Designing a helical minibinder against an Lpp-LpqN domain-containing protein

A binder for this site on the Lpp-LpqN domain-containing protein had to cover exposed hydrophobic side chains on a set of strands while accommodating the charged residues and polar backbone around them. Burying the first kind of surface can pay, but burying the second without a partner carries a cost. None of these binders was made or assayed, and all structures and outcomes are computational predictions.

Target sequence: MPTEEQLAYDLLRRTDYGRVATSMRALPFLAVARHVVVEGRILLRMHRGFGYHQACVGSVVAYGADNLSTETARDGQWTVQFVGMCETFTPTTRDLELFGPTPHYVDGDLFDPVYLRIDPQLAKVHTLTRAGDGASRALTPVGGPARCYSVSPSPP

Starting binder, 84 residues: GPSLEEIVEGFEEIMEALTRQYEQQIEYVRNQPPSDDPNDEERKKKLKKALKRQYKREVRETIEEFFEDLREYEEEQEKKRRRQ

Predicted starting complex, target first:
Amino acid sequence: MPTEEQLAYDLLRRTDYGRVATSMRALPFLAVARHVVVEGRILLRMHRGFGYHQACVGSVVAYGADNLSTETARDGQWTVQFVGMCETFTPTTRDLELFGPTPHYVDGDLFDPVYLRIDPQLAKVHTLTRAGDGASRALTPVGGPARCYSVSPSPP
Amino acid sequence: GPSLEEIVEGFEEIMEALTRQYEQQIEYVRNQPPSDDPNDEERKKKLKKALKRQYKREVRETIEEFFEDLREYEEEQEKKRRRQ
Repeated sequence: MPTEEQLAYDLLRRTDYGRVATSMRALPFLAVARHVVVEGRILLRMHRGFGYHQACVGSVVAYGADNLSTETARDGQWTVQFVGMCETFTPTTRDLELFGPTPHYVDGDLFDPVYLRIDPQLAKVHTLTRAGDGASRALTPVGGPARCYSVSPSPP
Repeated sequence: GPSLEEIVEGFEEIMEALTRQYEQQIEYVRNQPPSDDPNDEERKKKLKKALKRQYKREVRETIEEFFEDLREYEEEQEKKRRRQ
């Protein structure tokens, strides 16, 4: 039986892109990354020219992905979030194969990859249940608040 | 360029925000529910240590930027005195 952590990794593997949340001098940054999952680590590829990687390297970051834009998702709608230290690394040939091709241009500049690795220490999975589905499974409280429509992060 | 008062106020605001952020990050980690992972306490300890190191680094960088801003301010004032 998979743990919540293993489920989080399995769900993350179903997507190609996510968002890194970090800060530098208390200013928040949100950066898009291409990700792959290797041996309990999250590998990221970003465009170096945006400079967002500078806020990520040596920092504790959050990384998130979801299937909320996919109306016909096979296993329902979910979000996943990881928290851990982020560092640069040199990808292997196998890592590069997993990442697949890069975009050629970004904002008119050649794409210039930088590779980061997250070693997650926390992992959270949230599921969204449509009102009918949750009630039929007896997992959603009868007559409870409609807050089950929102994705909630783990409590602070 | 910015006035001296603006430089000092900006520095103070960033420093206060960094400290508040660090305190909130540490509290967030402390409030995570226990997990079945036997390494749960070690993971939290590692994360708190990383957050503290990150906070110390960001404080140092903010102080360095503050002194660079003061140096640039003084150079700008010297140029104004020479023109008068």

The binder began with two helices joined by a loop. Its I14, L18 and E65 met the target's R25, its Q54 and R57 hydrogen-bonded to the target's G58 to V60 stretch, and its L47 rested on the target's V60, V83 and L122. A script chose the changes, always applying them to the best design so far. Changed positions below are always the binder's.

The first variant changed Q to W at position 54, E to Y at position 58 and E to Y at position 61. Q54 had hydrogen-bonded to the target's V60 backbone, while both glutamates had grazed the target's R25. The predicted effect was negative, and no reliable binding arrangement emerged. Three aromatic rings may have been too bulky for this polar stretch.

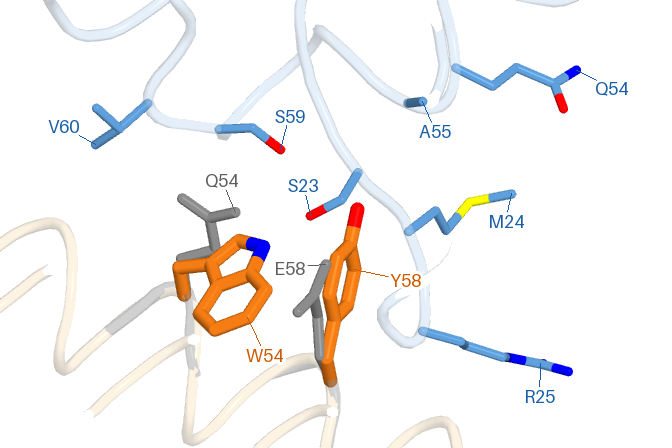
Q to W at position 54 and E to Y at position 58, overlaid on the earlier pose near target S23, R25, S59 and V60, with old side chains gray, new ones orange and target residues blue. Each close-up shows one of several predicted models, with close polar atoms joined by dashes; the text goes by what most predictions agree on, which may be fewer bonds.

Next came D to Y at position 37 and E to L at position 58. D37 had sat near the like-charged E5 of the target, and E58 had brushed target residues S23 to R25. This variant was expected to be a weaker binder and could not be placed with confidence. Any relief of charge repulsion was apparently outweighed, though either change could have been responsible.

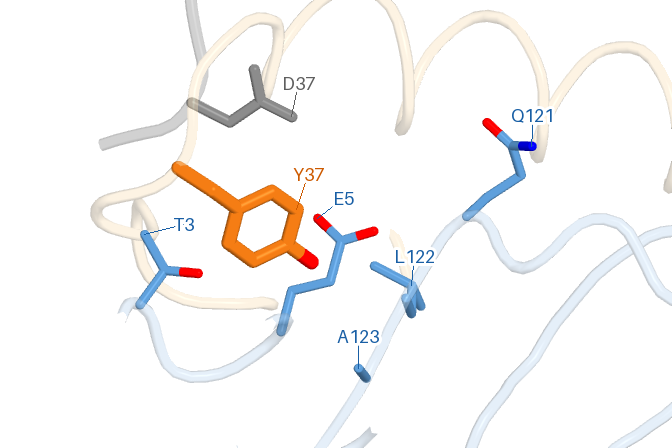
D to Y at position 37, near target E5, Q121 and L122.

Y to W at position 28 was paired with E to D at position 65. Y28 had only just reached the target's Q81 and L122, and E65 had formed a salt bridge with its R25. The pair was computed to be favorable and was carried forward. W28 lay against the target's V83 and L122, and D65 kept the bridge. The binder's E58 and E61 also engaged R25, although its Q32 and K46 lost contacts. Better hydrophobic cover and a more acidic setting for the arginine may both have helped.

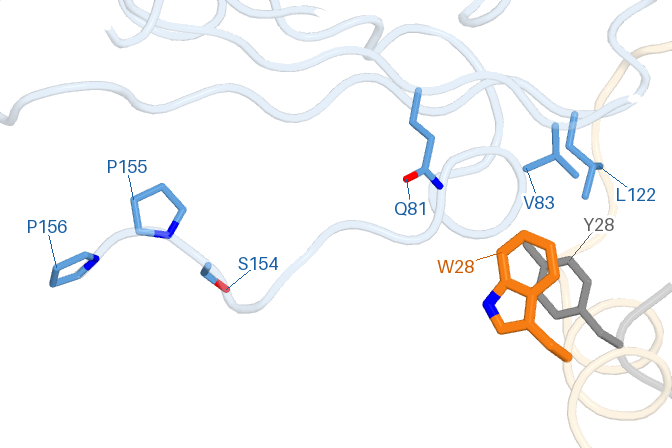
Y to W at position 28, near target Q81, V83 and L122.

Another variant combined S to M at position 35, L to T at position 47 and L to F at position 51. S35 had grazed the target's C148, L47 had covered its V60, V83, Q121 and L122, and L51 had touched its V60. The predicted effect was strongly negative, with no dependable complex. The smaller, more polar threonine plausibly left the hydrophobic patch poorly covered.

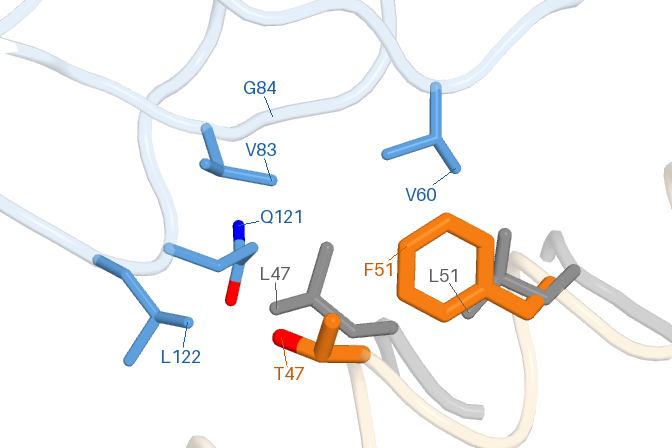
L to T at position 47 and L to F at position 51, near target V60, V83 and L122.

L to K at position 47 came with E to R at position 61 and D to N at position 65. The leucine had sat on the target's hydrophobic patch, and both acids had paired with the target's R25. A much weaker binder was expected, and its position was uncertain. Charge on the patch and a positive neighbor for R25 were both likely liabilities.

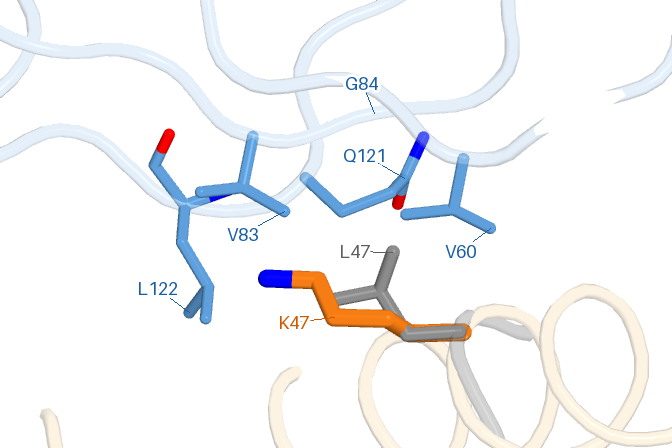
L to K at position 47, overlaid on the earlier pose near target V60, V83 and L122.

The next changes were D to T at position 36, Q to R at position 54 and E to K at position 61. D36 had lacked a steady partner, Q54 had bonded to the target's V60 backbone, and E61 had bridged to its R25. The set was computed to be very unfavorable and gave no trustworthy pose. It may have disrupted the backbone bond while also repelling R25.

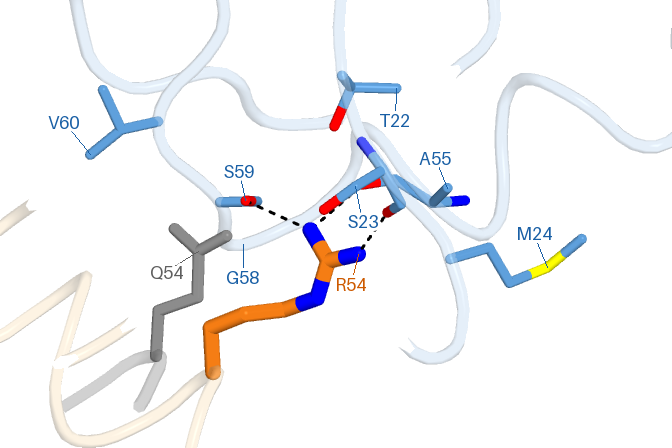
Q to R at position 54, near target S23, S59 and V60.

D to L at position 36, R to L at position 43 and D to E at position 65 followed. D36 had been free, R43 had paired with the target's E5 and touched its Q121, and D65 had paired with its R25. The predicted effect was sharply negative, leaving the docking unresolved. Since the starting binder had docked with E65, suspicion fell on the new leucines, particularly the one replacing R43.

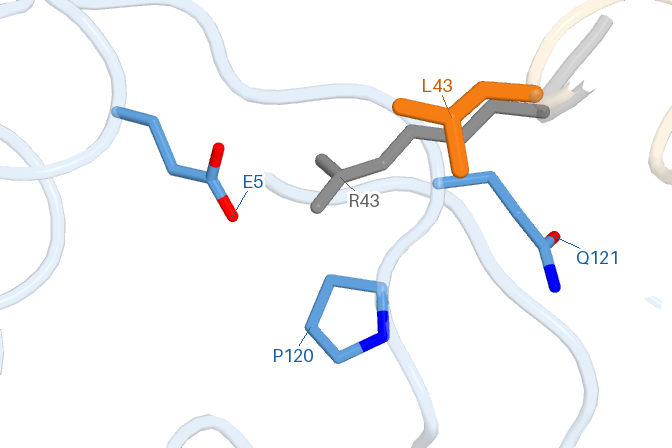
R to L at position 43, near target E5, P120 and Q121.

E to D at position 58 was tried alone. By then E58 touched the target's M24 and held its R25 through both a backbone hydrogen bond and a salt bridge. The variant was expected to be a weaker binder. D58 merely rested against R25, the binder shifted, and its E61 lost the bridge to R25. Aspartate had the same charge but probably lacked the reach.

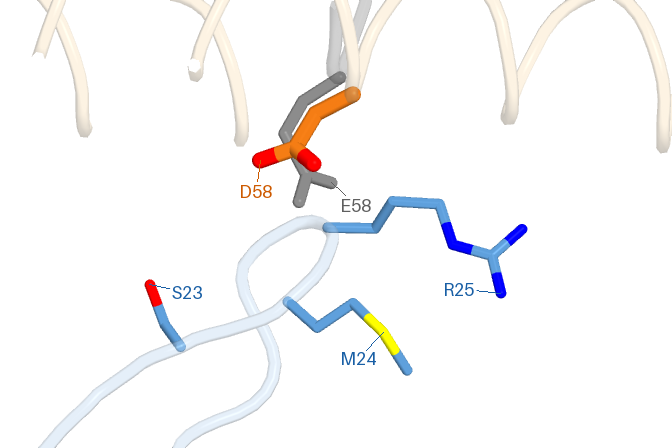
E to D at position 58, near target S23, M24 and R25.

L to H at position 47 replaced only the leucine lying across the target's V60, V83, Q121 and L122. It was computed to be highly unfavorable, and no convincing complex formed. This isolated position 47 as sensitive, presumably because a flat, polar ring fitted the greasy surface poorly.

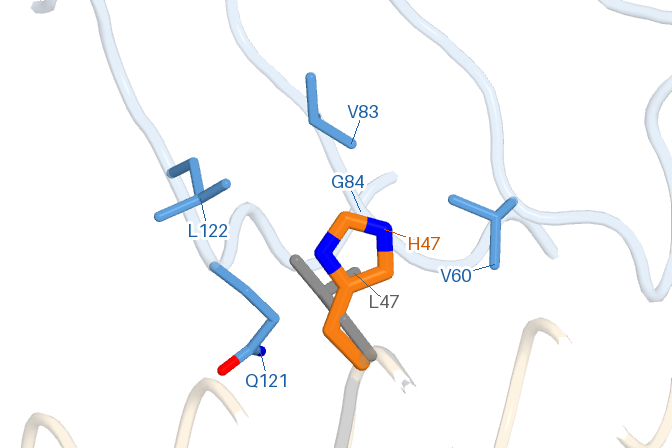
L to H at position 47, overlaid on the earlier pose near target V60, V83 and L122.

L to Y at position 51 altered a residue in contact with the target's V60. The predicted effect was positive, making this the best design so far. Y51 touched the same valine, so the contacts did not explain the gain, though a broader ring may have covered it better.

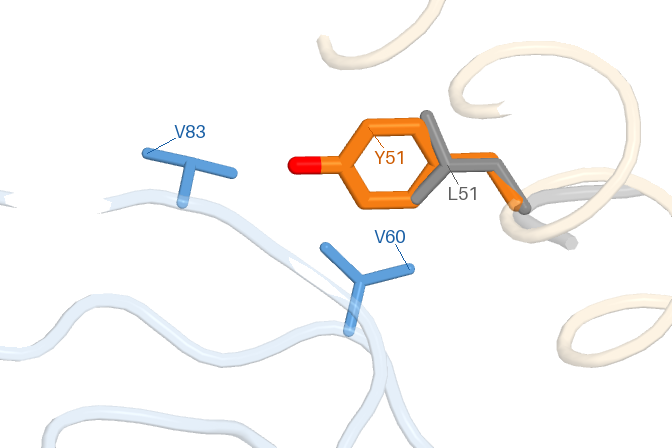
L to Y at position 51, near target V60 and V83.

A further variant made A to W at position 17, L to S at position 47 and R to F at position 53. A17 and R53 had skimmed the target's A26 and M85, respectively, and L47 had lain on its V83, Q121 and L122. It was expected to be a far weaker binder, without a settled pose. This was consistent with a need for leucine at position 47, though the new rings may have contributed.

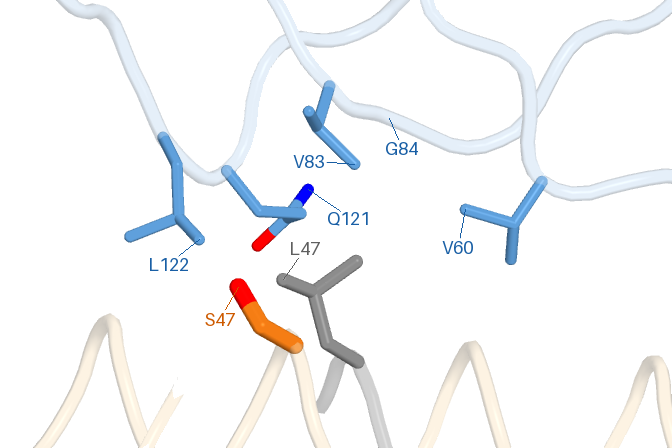
L to S at position 47, near target V83, Q121 and L122.

I to Q at position 14, L to R at position 18 and R to S at position 43 were made together. I14 had brushed the target's R25, L18 had leaned on its R25 and A26, and R43 had paired with its E5. The predicted effect was heavily negative, and placement was unreliable. Likely costs included a positive charge beside R25 and the loss of the partner for E5.

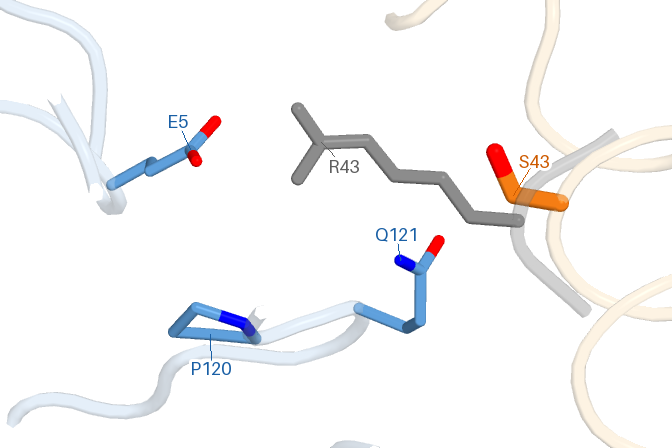
R to S at position 43, overlaid on the earlier pose near target E5 and Q121.

Then came E to K at position 23, D to Y at position 36 and D to M at position 40. Only D36 had reached the target, lightly, at T3 and E4. The combination was computed to be favorable and was kept. K23 and Y36 had no steady partners, but M40 settled on the target's L122. The binder's Q32 returned to L122 and its R43 bonded to the target's Q121 backbone, while its L47 left V83. Extra cover for L122 and fewer acids near the target's E4 and E5 may have helped.

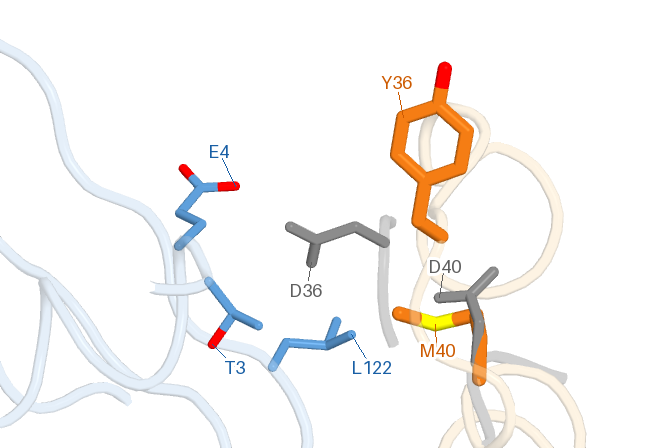
D to Y at position 36 and D to M at position 40, near target T3, E4 and L122.

V to I at position 8, E to L at position 61 and F to Q at position 67 removed the bridge from E61 to the target's R25 and altered two residues without steady target contacts. The predicted effect was about neutral, and the variant was not kept. L61 just grazed R25, while I8 and Q67 stayed clear. The bridge seemed dispensable, perhaps because the binder's E58 and D65 remained.

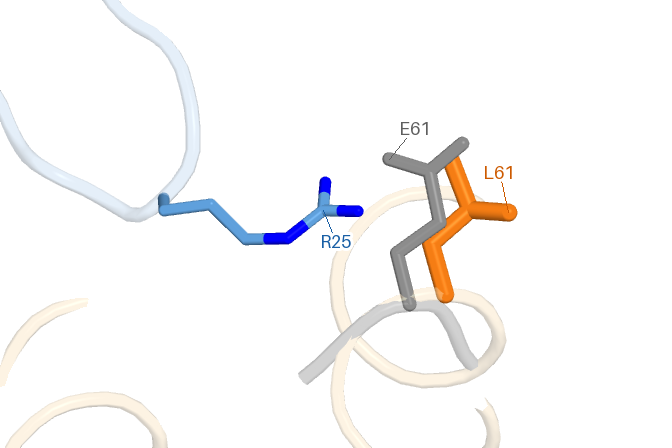
E to L at position 61, beside target R25.

The following variant had E to A at position 27, D to L at position 37 and R to K at position 53. Of these residues only D37 had faced a steady neighbor, the like-charged E5 of the target. A stronger binder was expected, and all three changes were retained. L37 nestled against the target's E5 and P120 to A123, while A27 and K53 made no steady contact. The binder's S35 reached the target's L122 and its Y36 reached E4 and the E5 backbone, although R43 lost its bonds to target E5 and Q121. Trading repulsion for hydrophobic contact was the likeliest benefit, but it was not isolated.

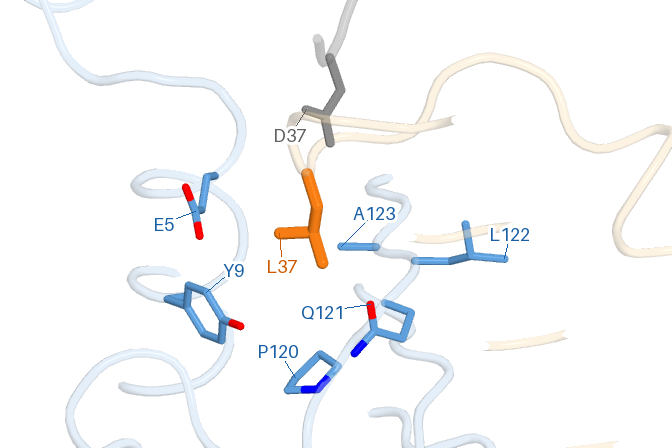
D to L at position 37, with the old binder overlaid on the new pose near target E5 and P120 to A123.

A to G at position 50 accompanied E to D at position 58. A50 had touched the target's M85, and E58 had bonded to its R25 backbone. The pair was computed to be unfavorable. G50 only skimmed the target's V60 and M85. D58 kept the backbone bond, but the binder's I14 lost R25. Its Y36 moved from the target's E4 to L122 and A123, and its R43 regained E5. These mixed contacts gave no clear explanation, although aspartate at position 58 had also lost ground on its own.

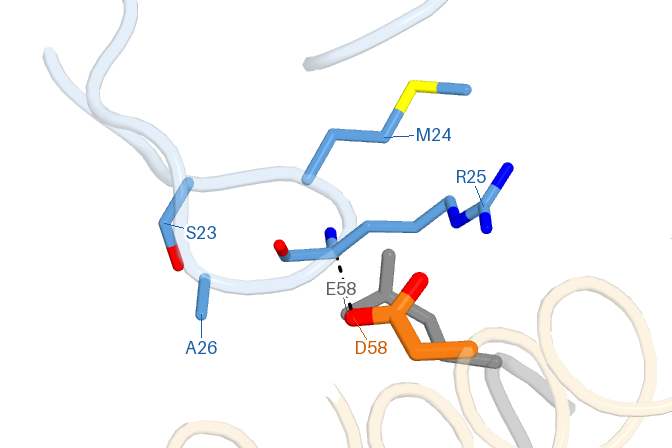
E to D at position 58, near target M24, R25 and A26.

W to F at position 28 was combined with A to G at position 50 and F to Q at position 67. W28 had covered the target's V83 and L122, A50 had touched its M85, and F67 had no steady partner. The predicted effect was positive, and this became the best design so far. F28 held only L122, G50 made faint contact, and Q67 made none. The binder's Y36 left the target's E4 and E5 to lie on L122 and bond to the A123 backbone, displacing no other aromatic contact, while binder S35 lost L122 and R43 paired with E5 again. Similar loop movement had accompanied the previous variant, so it could not alone explain the gain. The smaller ring may have fitted better, and glycine was evidently tolerable.

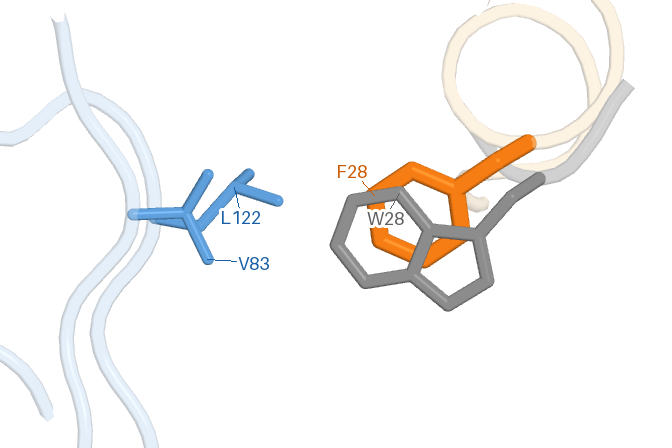
W to F at position 28, near target V83 and L122.

A to I at position 17, L to V at position 37 and E to Y at position 61 replaced residues that had grazed the target's A26, touched its L122 and bridged to its R25, respectively. The variant was expected to be a much weaker binder and had no credible pose. Because the E61 bridge had been dispensable earlier, crowding by the larger residues or the shorter reach of valine seemed more likely causes.

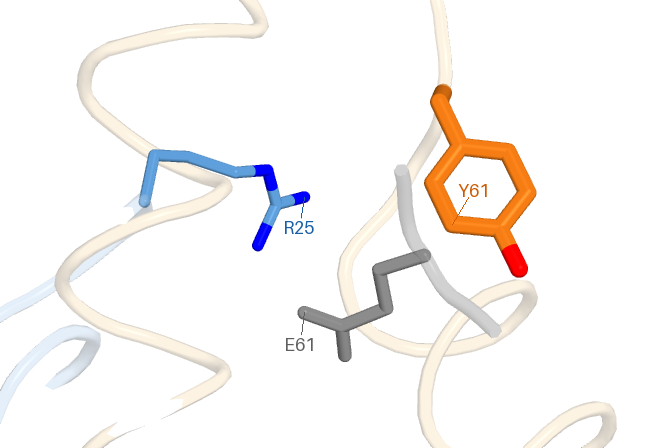
E to Y at position 61, overlaid on the earlier pose beside target R25.

E to R at position 58 reversed the charge of a residue that had touched the target's M24 and bonded to both the backbone and side chain of its R25. This was computed to be strongly unfavorable. R58 instead hydrogen-bonded to the target's S23, A55 and S59, while the binder's E61 lost R25 and its Q21 lost A26. The new bonds apparently could not compensate for placing a positive charge beside R25.

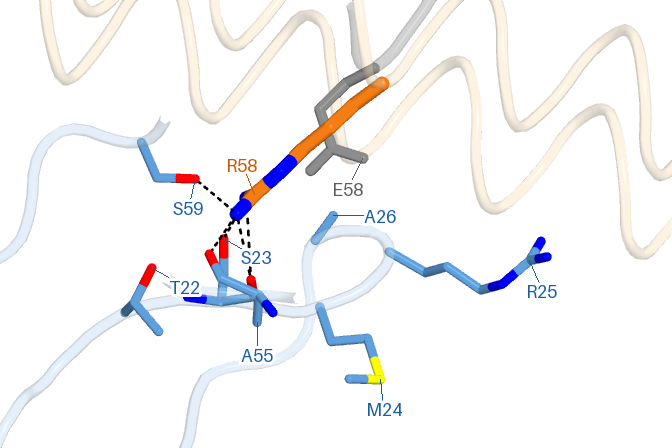
E to R at position 58, near target S23, R25, A55 and S59.

The overall best was the variant that introduced F28, G50 and Q67 on top of the earlier retained changes. It was expected to be a far stronger binder than the starting design, with a confidently modelled interface.

Final binder: GPSLEEIVEGFEEIMEALTRQYKQQIAFVRNQPPSYLPNMEERKKKLKKGYKKQYKREVRETIEDFQEDLREYEEEQEKKRRRQ

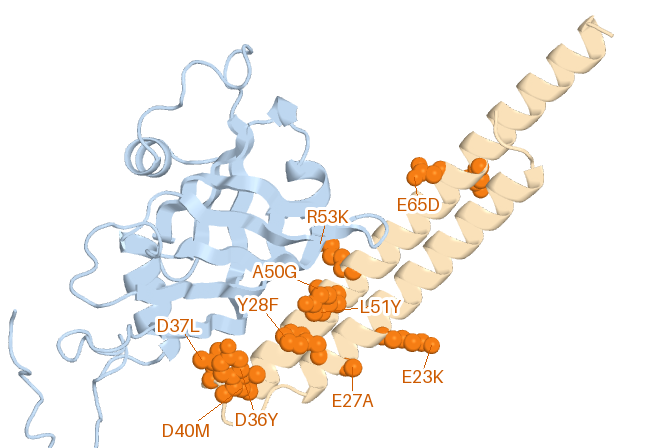
The final complex, with the target pale blue, the binder pale orange and side chains differing from the start as orange spheres.

The predictions favored hydrophobic cover around the target's L122, supplied by the binder's F28, Y36, L37, M40 and L47, and tyrosine over leucine at position 51 against the target's V60. Leucine at position 47 stood out, since every variant with a polar or charged replacement fared far worse. Around the target's R25 they favored acids, above all a full-length glutamate at binder position 58, supported by D65 and the more expendable E61, with I14 and L18 alongside.

The favored designs also kept the binder's Q54 and R57 for hydrogen bonds to the target's G58 to V60 stretch and its R43 opposite the target's E5, though none of these was changed alone. The patterns to avoid, as far as the predictions showed, were positive charge near the target's R25, a shortened side chain at binder position 58, polarity at position 47 and, less certainly, acids in the binder loop facing the target's E4 and E5.